Interface mutations in a nanobody directed at a Hypocreales reductase

Target, a Hypocreales reductase or possibly one domain of it: MPRKSTTPSFSEKDIPDLKGYVIIVTGGNSGIGYETSFQLAKRGARVYIGGRSIKRVEDAIDQMNQAHGAKLDIRFLRLDLNDLK

Starting nanobody (VHH): QVQLVESGGGVVQPGRSLRLSCAASGSTSSIIIMGWYRQAPGKQRELVASISTKSGSTNYADSVKGRFTISRDNSKNTMYLQMNSLKPEDTAVYYCYAQVGYPLTPPVIKILGYWGQGTQVTVSS

The predicted pose of the binder on its target:
């Protein structure tokens, strides 16, 4: 069970292993969403960044991989006008 | 669901202060992070400050460090942005943002962002 304290902007308190988790983050290509996606993936989660633009999300993933120095398990998820289920 | 309502914007002279408030309602116990973004005319929306709901850890854009302070009152589900030493370049619409976590069928978690409607801050001599 993931803890809310695992949010990346709070590194002083949180270093849980998230292997086996699948986490969908909307707006994960910029701002708070980017940092959340990055920190969760660094802890082993499979992260799906939900967005409408594959290019913007792929650019963000490339940036994260470069910053990390290795390939993270982060993927694009296209958001439809319908709900995510 | 989470609803966010900002207040405290206005017109002030350079060097003065303003305090923005953001009241959160709804499923507020699931909020992970709150923050402030701003958008000046013709520019992209930028993150100004963020705060963790559990640890209280904060993060700031370089352009506001030392001048702005984000804080949160858990008992009132309200986040604040104290903006001191305001400059004309701080003129923007300021938006409250909350990131909310929803567990789905294990081990899947969905993290969604919610936005307020914005409050105008104008710094003019």
């Amino acid at each position: 069970m993931p803890r809310k304290s695992t949010t990346p902007s709070f590194s002083e308190k949180d270093i849980p292993d998230l292997k086996g988790y699948v986490i969908i983050v909307t707006g994960g290509n910029s701002g708070i969403g980017y940092e959340t996606s990055f920190q969760l993936a660094k802890r082993g989660a499979r992260v799906y960044i939900g967005g409408r633009s594959i290019k913007r999300v792929e650019d963000a993933i490339d940036q994260m991989n470069q910053a990390h120095g290795a390939k993270l398990d982060i993927r694009f998820l296209r958001l439809d006008l319908n709900d995510l289920k | 669901q989470v609803q966010l309502v900002e207040s405290g914007g206005g017109v002030v002279q350079p060097g003065r202060s303003l305090r923005l408030s953001c009241a959160a309602s709804g499923s507020t116990s699931s909020i992970i992070i709150m923050g402030w973004y701003r958008q000046a005319p013709g520019k992209q929306r930028e993150l100004v400050a963020s705060i963790s709901t559990k640890s209280g850890s904060t993060n700031y854009a370089d352009s506001v460090k030392g001048r702005f302070t984000i804080s949160r009152d858990n008992s009132k589900n309200t986040m604040y942005l104290q903006m001191n030493s305001l400059k004309p370049e701080d003129t923007a619409v300021y938006y409250c943002y909350a990131q909310v976590g929803y567990p789905l069928t294990p081990p899947v978690i969905k993290i969604l962002g919610y936005w307020g409607q914005g409050t105008q801050v104008t710094v003019s001599s």

The site has a strand part and a helical part. Nanobody CDR3 residues P107, I109 and I111 run along the target's Y21–T26 strand, pairing with its backbone and laying their side chains against it. Nanobody I33, Y37, L47, S50 and Y97 surround the target's helical I32, and Q99 hydrogen bonds to target T36.

All structures and binding effects here are computed, not measured. Numbering is sequential along each chain, and residues belong to the nanobody unless marked as the target's. Each round makes paired mutations in the baseline, the best design so far, so neither mutation's effect is isolated.

Round 1 introduces P107E and K110R in CDR3, and the predicted interaction with the target is greatly weakened. E107 keeps the backbone bond to target V22 but loses proline's packing on target G20 and Y21. R110, like lysine, only grazes the target. The nanobody shifts, bringing V108 against target V22 while L112 and G113 release target T26.

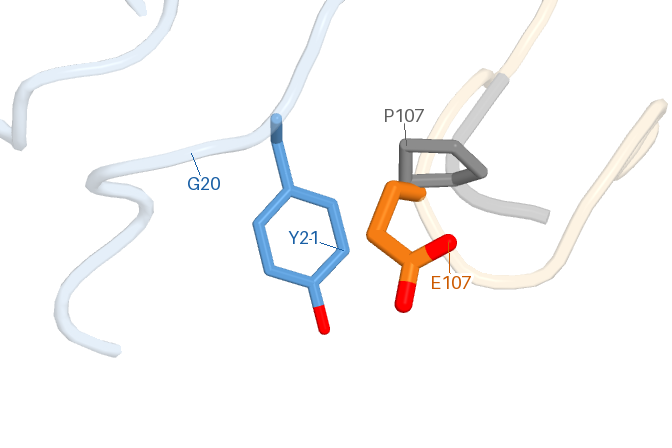
P107E beside target G20 and Y21, with the old side chain gray, the new one orange and target residues blue. Each close-up shows one of several predicted models, with close polar atoms joined by dashes; a bond that most other predictions lack is treated as absent in the text.

In round 2, predicted affinity after S30D in CDR1 and S52I in CDR2 stands below that of the baseline. Neither serine holds the target, nor does D30. I52 reaches target F10, but Q99 trades its packing on target T36 for target I32, a rearrangement that may offset the new hydrophobic contact.

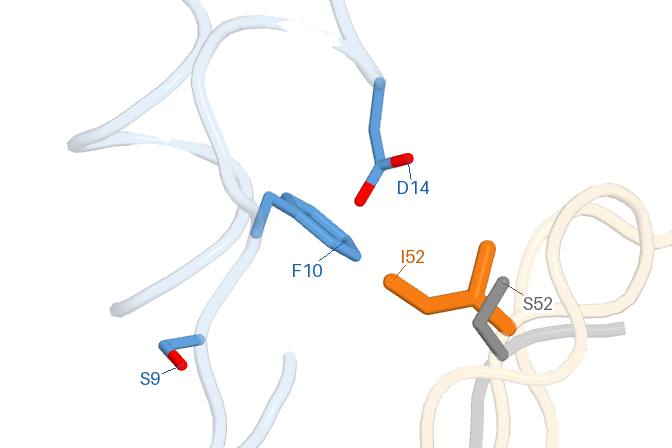
S52I with target S9, F10 and D14.

Round 3 combines I51M and G113H, which likely disfavor complex formation strongly. No reliable binding arrangement emerges. In the baseline, I51 in CDR2 has no stable contact, whereas G113 makes a backbone hydrogen bond to target T26. A histidine ring may be hard to accommodate there.

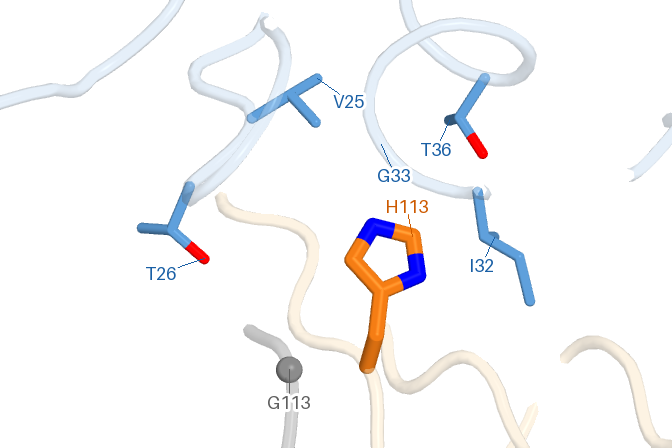
G113H with target V25, T26, I32, G33 and T36.

In round 4, the Y102I and P107R variant is predicted to bind more strongly than the baseline. Position 102 stays out of contact. R107 preserves the bond to target V22 and the packing on target Y21, and exchanges contact with target G20 for a hydrogen bond to the backbone of target K19. Arginine's long stem and hydrogen-bonding tip plausibly suit this end of the strand. Both mutations are carried forward.

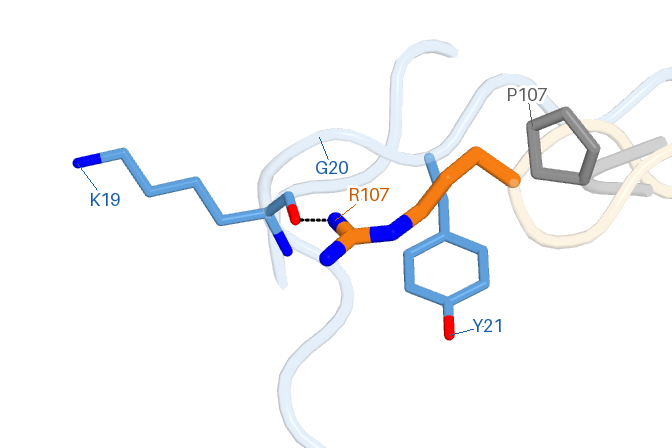
P107R with target K19, G20 and Y21.

Where N59V and G113E are made, in round 5, predicted affinity drops sharply. V59 gives CDR2 a new contact with target P8, and E113 retains the backbone bond to target T26, but the nanobody sits differently. Together with round 3, this suggests that position 113 needs glycine's small size or flexibility.

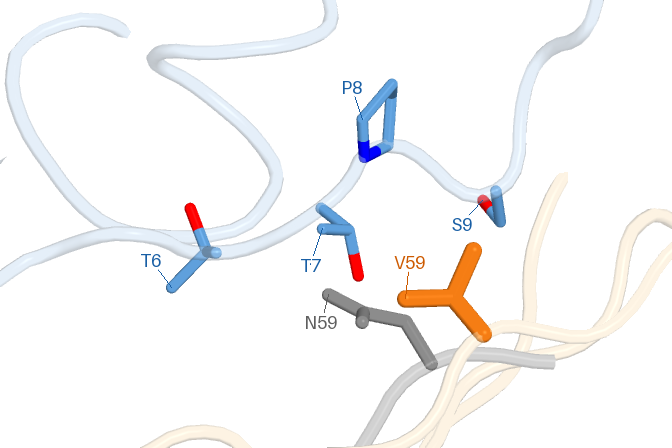
N59V with target T6, T7, P8 and S9.

Round 6 brings I33V and L112Y, and the modelled interaction is strengthened. The shorter V33 in CDR1 leaves target F10 but stays on target I32, while Y112 touches target T26 more lightly than leucine does. The benefit may be indirect, since Q99 now packs against target I32 and I111 against target T36. This variant becomes the baseline.

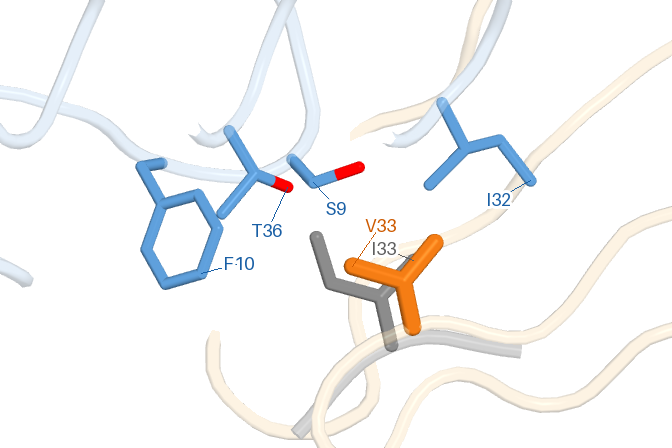
I33V with target S9, F10, I32 and T36.

In round 7, computed affinity after G101E and K110L stands above that of the baseline. Position 101 makes no lasting contact with either residue. K110 only brushes target I24 and T26, whereas L110 rests on target I24 as the binding position shifts. A nonpolar leucine plausibly matches that isoleucine better than a charged lysine. Both mutations are kept.

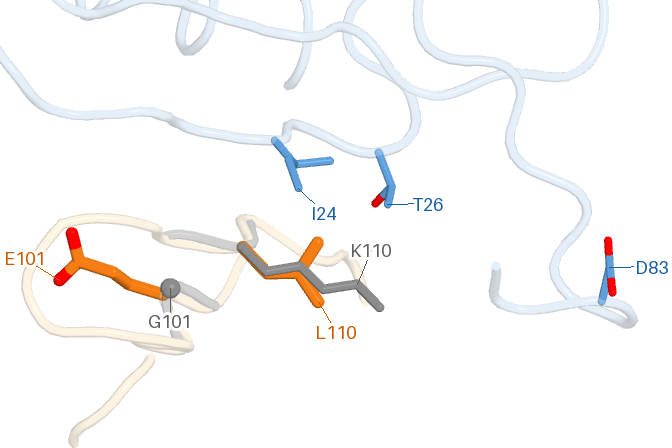
K110L and G101E with target I24, T26 and D83.

Round 8 pairs S50K with L110F, which likely impair complex formation severely. The complex cannot be modelled with confidence, so the new contacts are unknown. Both mutations enlarge a contacting residue, S50 in CDR2 against target I32 and L110 against target I24, and lysine also brings charge to a hydrophobic surface.

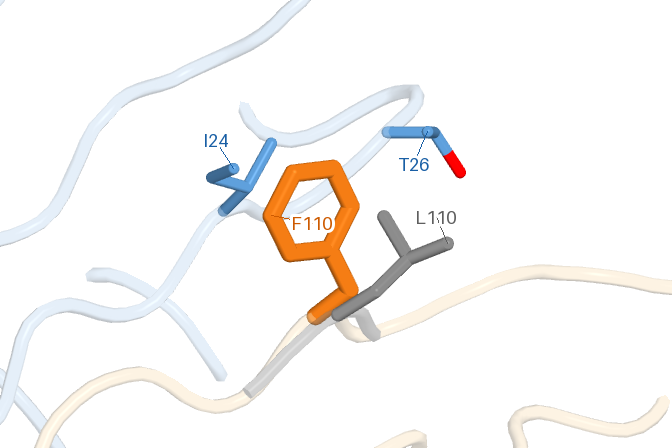
L110F with target I24 and T26, the variant superposed on the baseline pose.

In round 9, the R107K and V108G variant is expected to bind about as strongly as the baseline. By now R107 holds the target only through its backbone bond to target V22. K107 keeps that bond and packs on target G20 and Y21, while G108 removes a side chain with only marginal contacts. Another long, basic residue thus seems acceptable at 107. The baseline is unchanged.

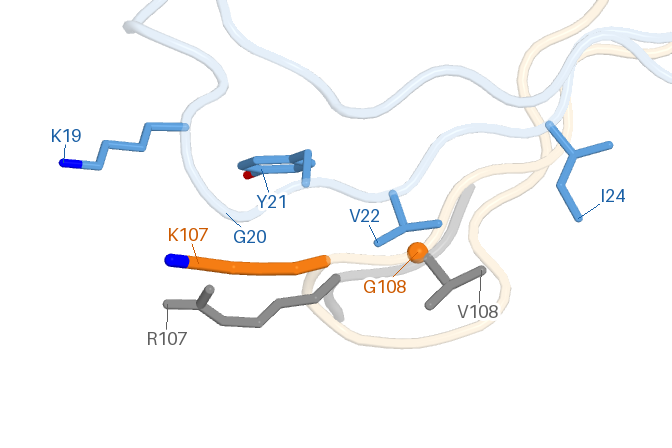
R107K and V108G with target K19, G20, Y21, V22 and I24.

With G35S and R107P in round 10, predicted affinity falls steeply. The restored proline still bonds to target V22, and position 35 in CDR1 still only skims target I32. Although V108 gains target I24, L47 loses target G31, S50 loses target I32 and I109 loses target I23, suggesting a looser fit across both parts of the site.

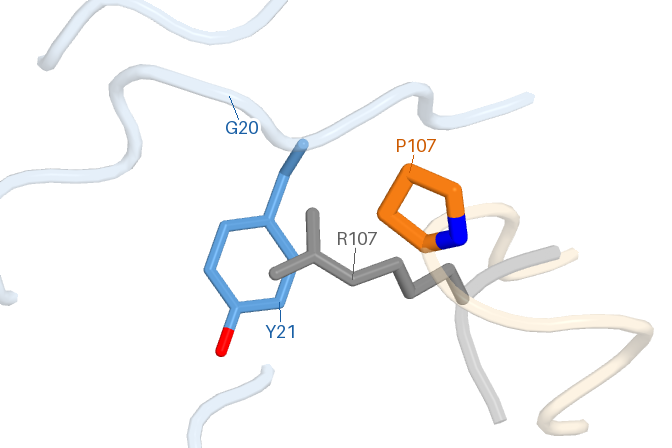
R107P beside target G20 and Y21.

Round 11 introduces I111Y and Y112Q, and the computed interaction is much weakened. Y111 keeps isoleucine's strand contacts and extends to target T36 and L40, but Q112 gives up tyrosine's packing on target T26, which is established in this baseline. The nanobody moves, and packing is lost between L47 and target G31 and between Q99 and target T36. The larger ring at 111 may wedge the partners apart.

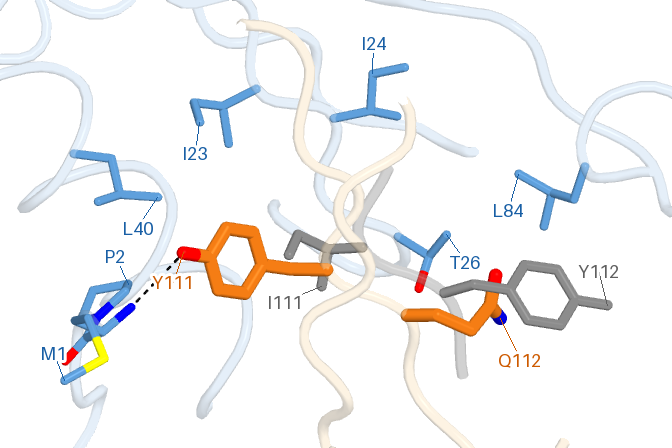
I111Y and Y112Q with target residues including I23, I24, T26, L40 and L84.

In round 12, predicted affinity after S50L and P106Y stands far below that of the baseline. L50 keeps target I32 and adds target F10, while Y106 loses proline's faint contact with target Y21. The binding position shifts, and R107 meets target G20. Leucine may be too bulky at 50, or the CDR3 loop may depend on proline's rigidity.

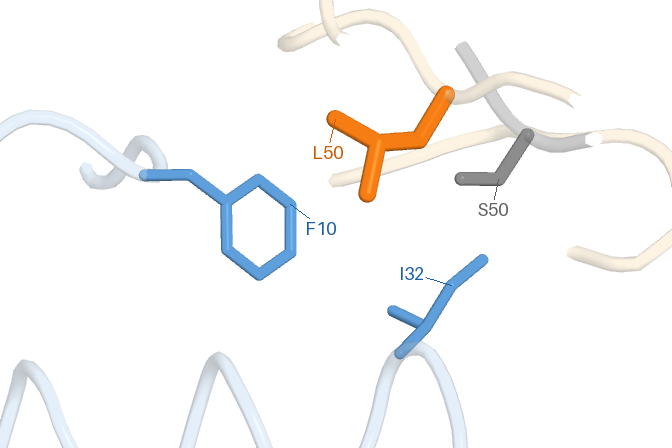
S50L with target F10 and I32.

Round 13 combines Q99T and R107I, which likely disfavor complex formation to a large degree. The variant yields no dependable model of the complex. Threonine is probably too short to reproduce glutamine's hydrogen bond to target T36 and its packing on target I32, and isoleucine removes the positive charge at 107.

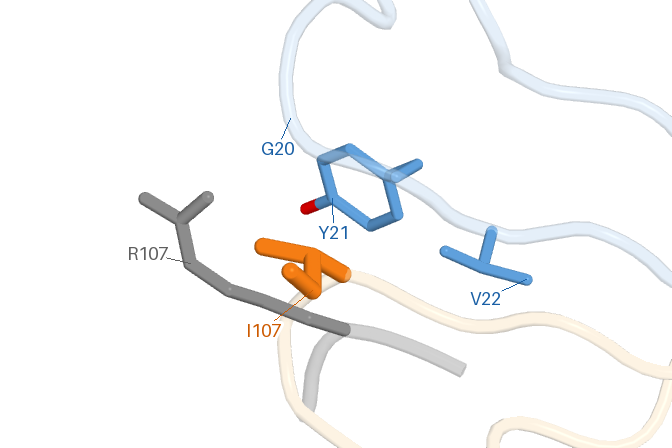
R107I with target G20, Y21 and V22, the variant superposed on the baseline pose.

In round 14, the S50D and Y112W variant is predicted to bind far more weakly than the baseline. D50 remains on target I32, and W112 adds target L84 and K85 to its contact with target T26, with a shift in the nanobody's placement. The cost of holding a carboxylate against an isoleucine may outweigh the extra aromatic surface.

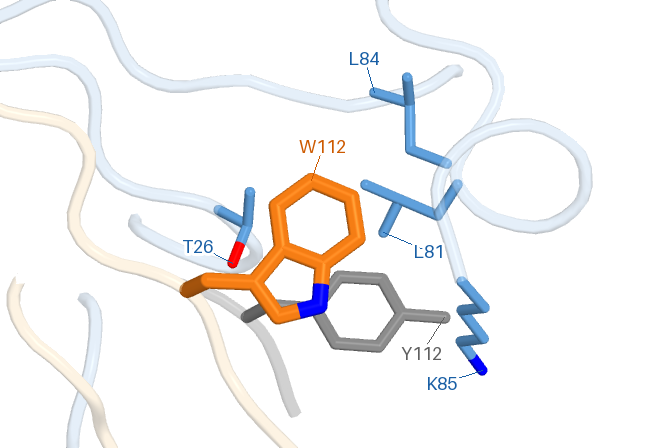
Y112W with target T26, L81, L84 and K85.

Where Y97M and Y112R are made, in round 15, expected affinity drops heavily. The baseline tyrosines lie against target I32 and T26, respectively, but neither replacement holds the target, and the nanobody binds in a different arrangement. Flexible side chains appear to be poor substitutes for at least one of these rings.

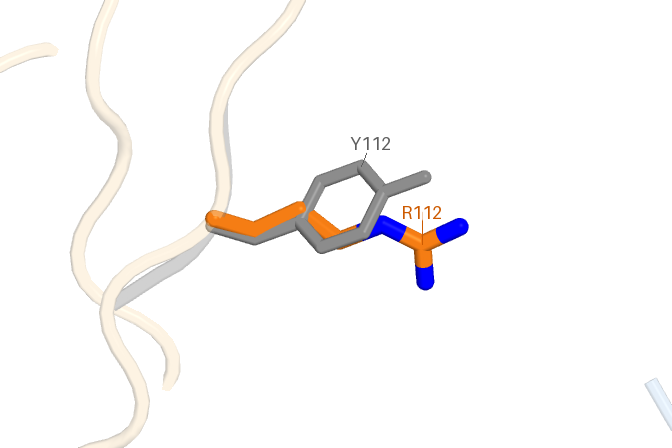
Y112R with the previous nanobody superposed on the new pose and no target residue near enough to draw.

Round 16 brings R107Q and L110I, and the modelled interaction is greatly weakened. Q107 keeps the bond to target V22 and I110 still lies on target I24, although I109 loses target I23. These modest changes do not readily explain so large an effect. The lost charge at 107 or the altered branching at 110 may contribute.

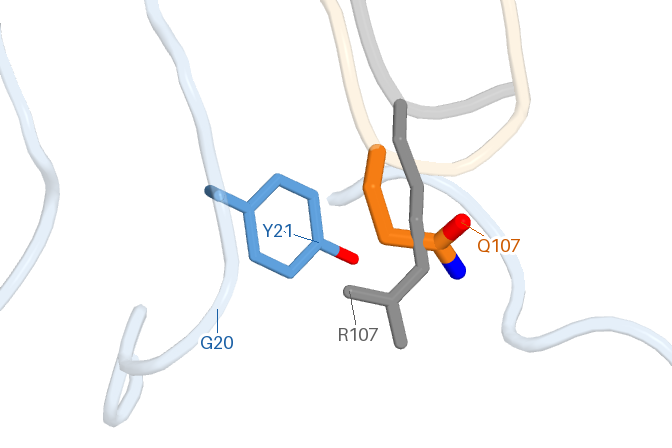
R107Q beside target G20 and Y21.

In round 17, computed affinity after I102Y and Y112K stands far below that of the baseline. No trustworthy complex is obtained. Position 102, which has no stable baseline contact, returns to its starting residue, while lysine replaces the ring lying on target T26. As with arginine, a flexible, charged side chain may fit poorly at 112.

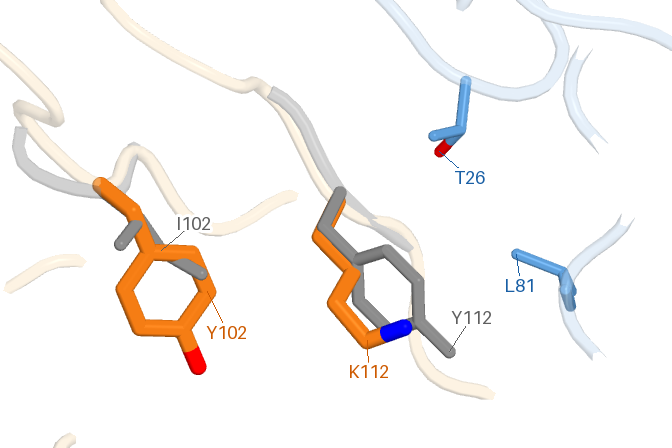
Y112K and I102Y with target T26 and L81, the variant superposed on the baseline pose.

Round 18 pairs Q99A with L110Y, which likely work strongly against complex formation. Y110 covers target T26 as well as target I24, but A99 loses all of glutamine's contacts with target I32 and T36. Together with round 13, this points to Q99 as an anchor on the helix, though the ring at 110 may also be a burden.

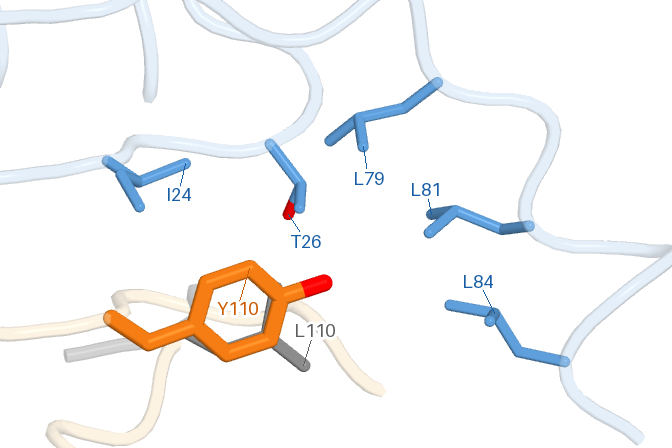
L110Y with target I24, T26, L79, L81 and L84.

In round 19, the R107Y and L110A variant is predicted to bind much more weakly than the baseline. Y107 keeps the bond to target V22 and packs on target Y21, but lacks arginine's charge. A110 scarcely reaches target I24, so the loss of leucine's hydrophobic cover may also contribute.

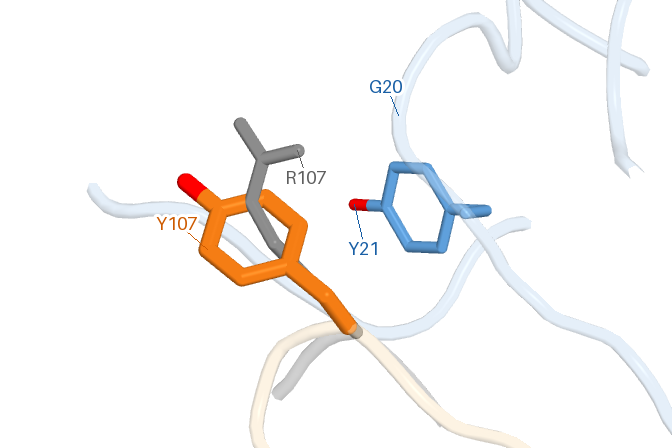
R107Y beside target G20 and Y21.

The best design overall is that of round 7. It carries I33V, G101E, Y102I, P107R, K110L and L112Y, and is predicted to bind far better than the starting nanobody, with a confidently modelled interface.

Final nanobody: QVQLVESGGGVVQPGRSLRLSCAASGSTSSIIVMGWYRQAPGKQRELVASISTKSGSTNYADSVKGRFTISRDNSKNTMYLQMNSLKPEDTAVYYCYAQVEIPLTPRVILIYGYWGQGTQVTVSS

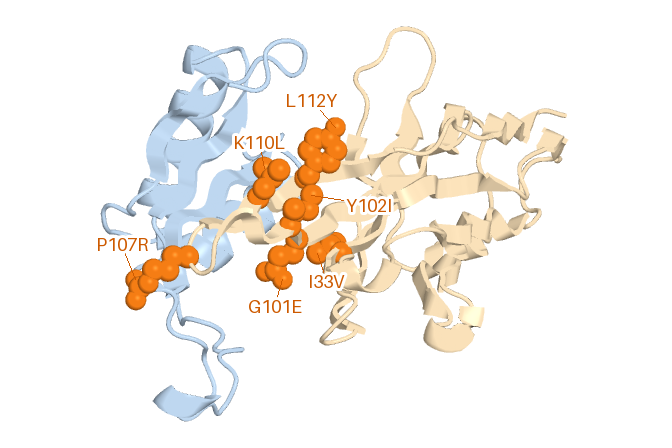
The whole final complex, with the target pale blue, the nanobody pale orange and side chains that differ from the start as orange spheres.

Against this target, the predictions favor a CDR3 that pairs with the backbone of target V22, I24 and T26 through positions 107, 109 and 111. Aliphatic side chains suit this strand, with I109 on target Y21 and I23, L110 on target I24, and I111 on target I23 and V25. They are best flanked by arginine or lysine at 107, and by tyrosine at 112 followed by glycine at 113. At the helix, the favored arrangement encloses target I32 with V33, Y37, L47, a small, neutral S50 and Y97, while Q99 packs on it and hydrogen bonds to target T36.

Within the limits of paired mutations, the predictions argue against bulk or charge at 50, a shorter residue at 99, replacing the basic residue at 107 with a neutral or acidic one, aromatic rings at 110 or 111, flexible polar residues at 112, and larger residues at 113. Reaching additional target residues is not enough in itself, as such gains often accompany a shifted nanobody and weaker predicted binding.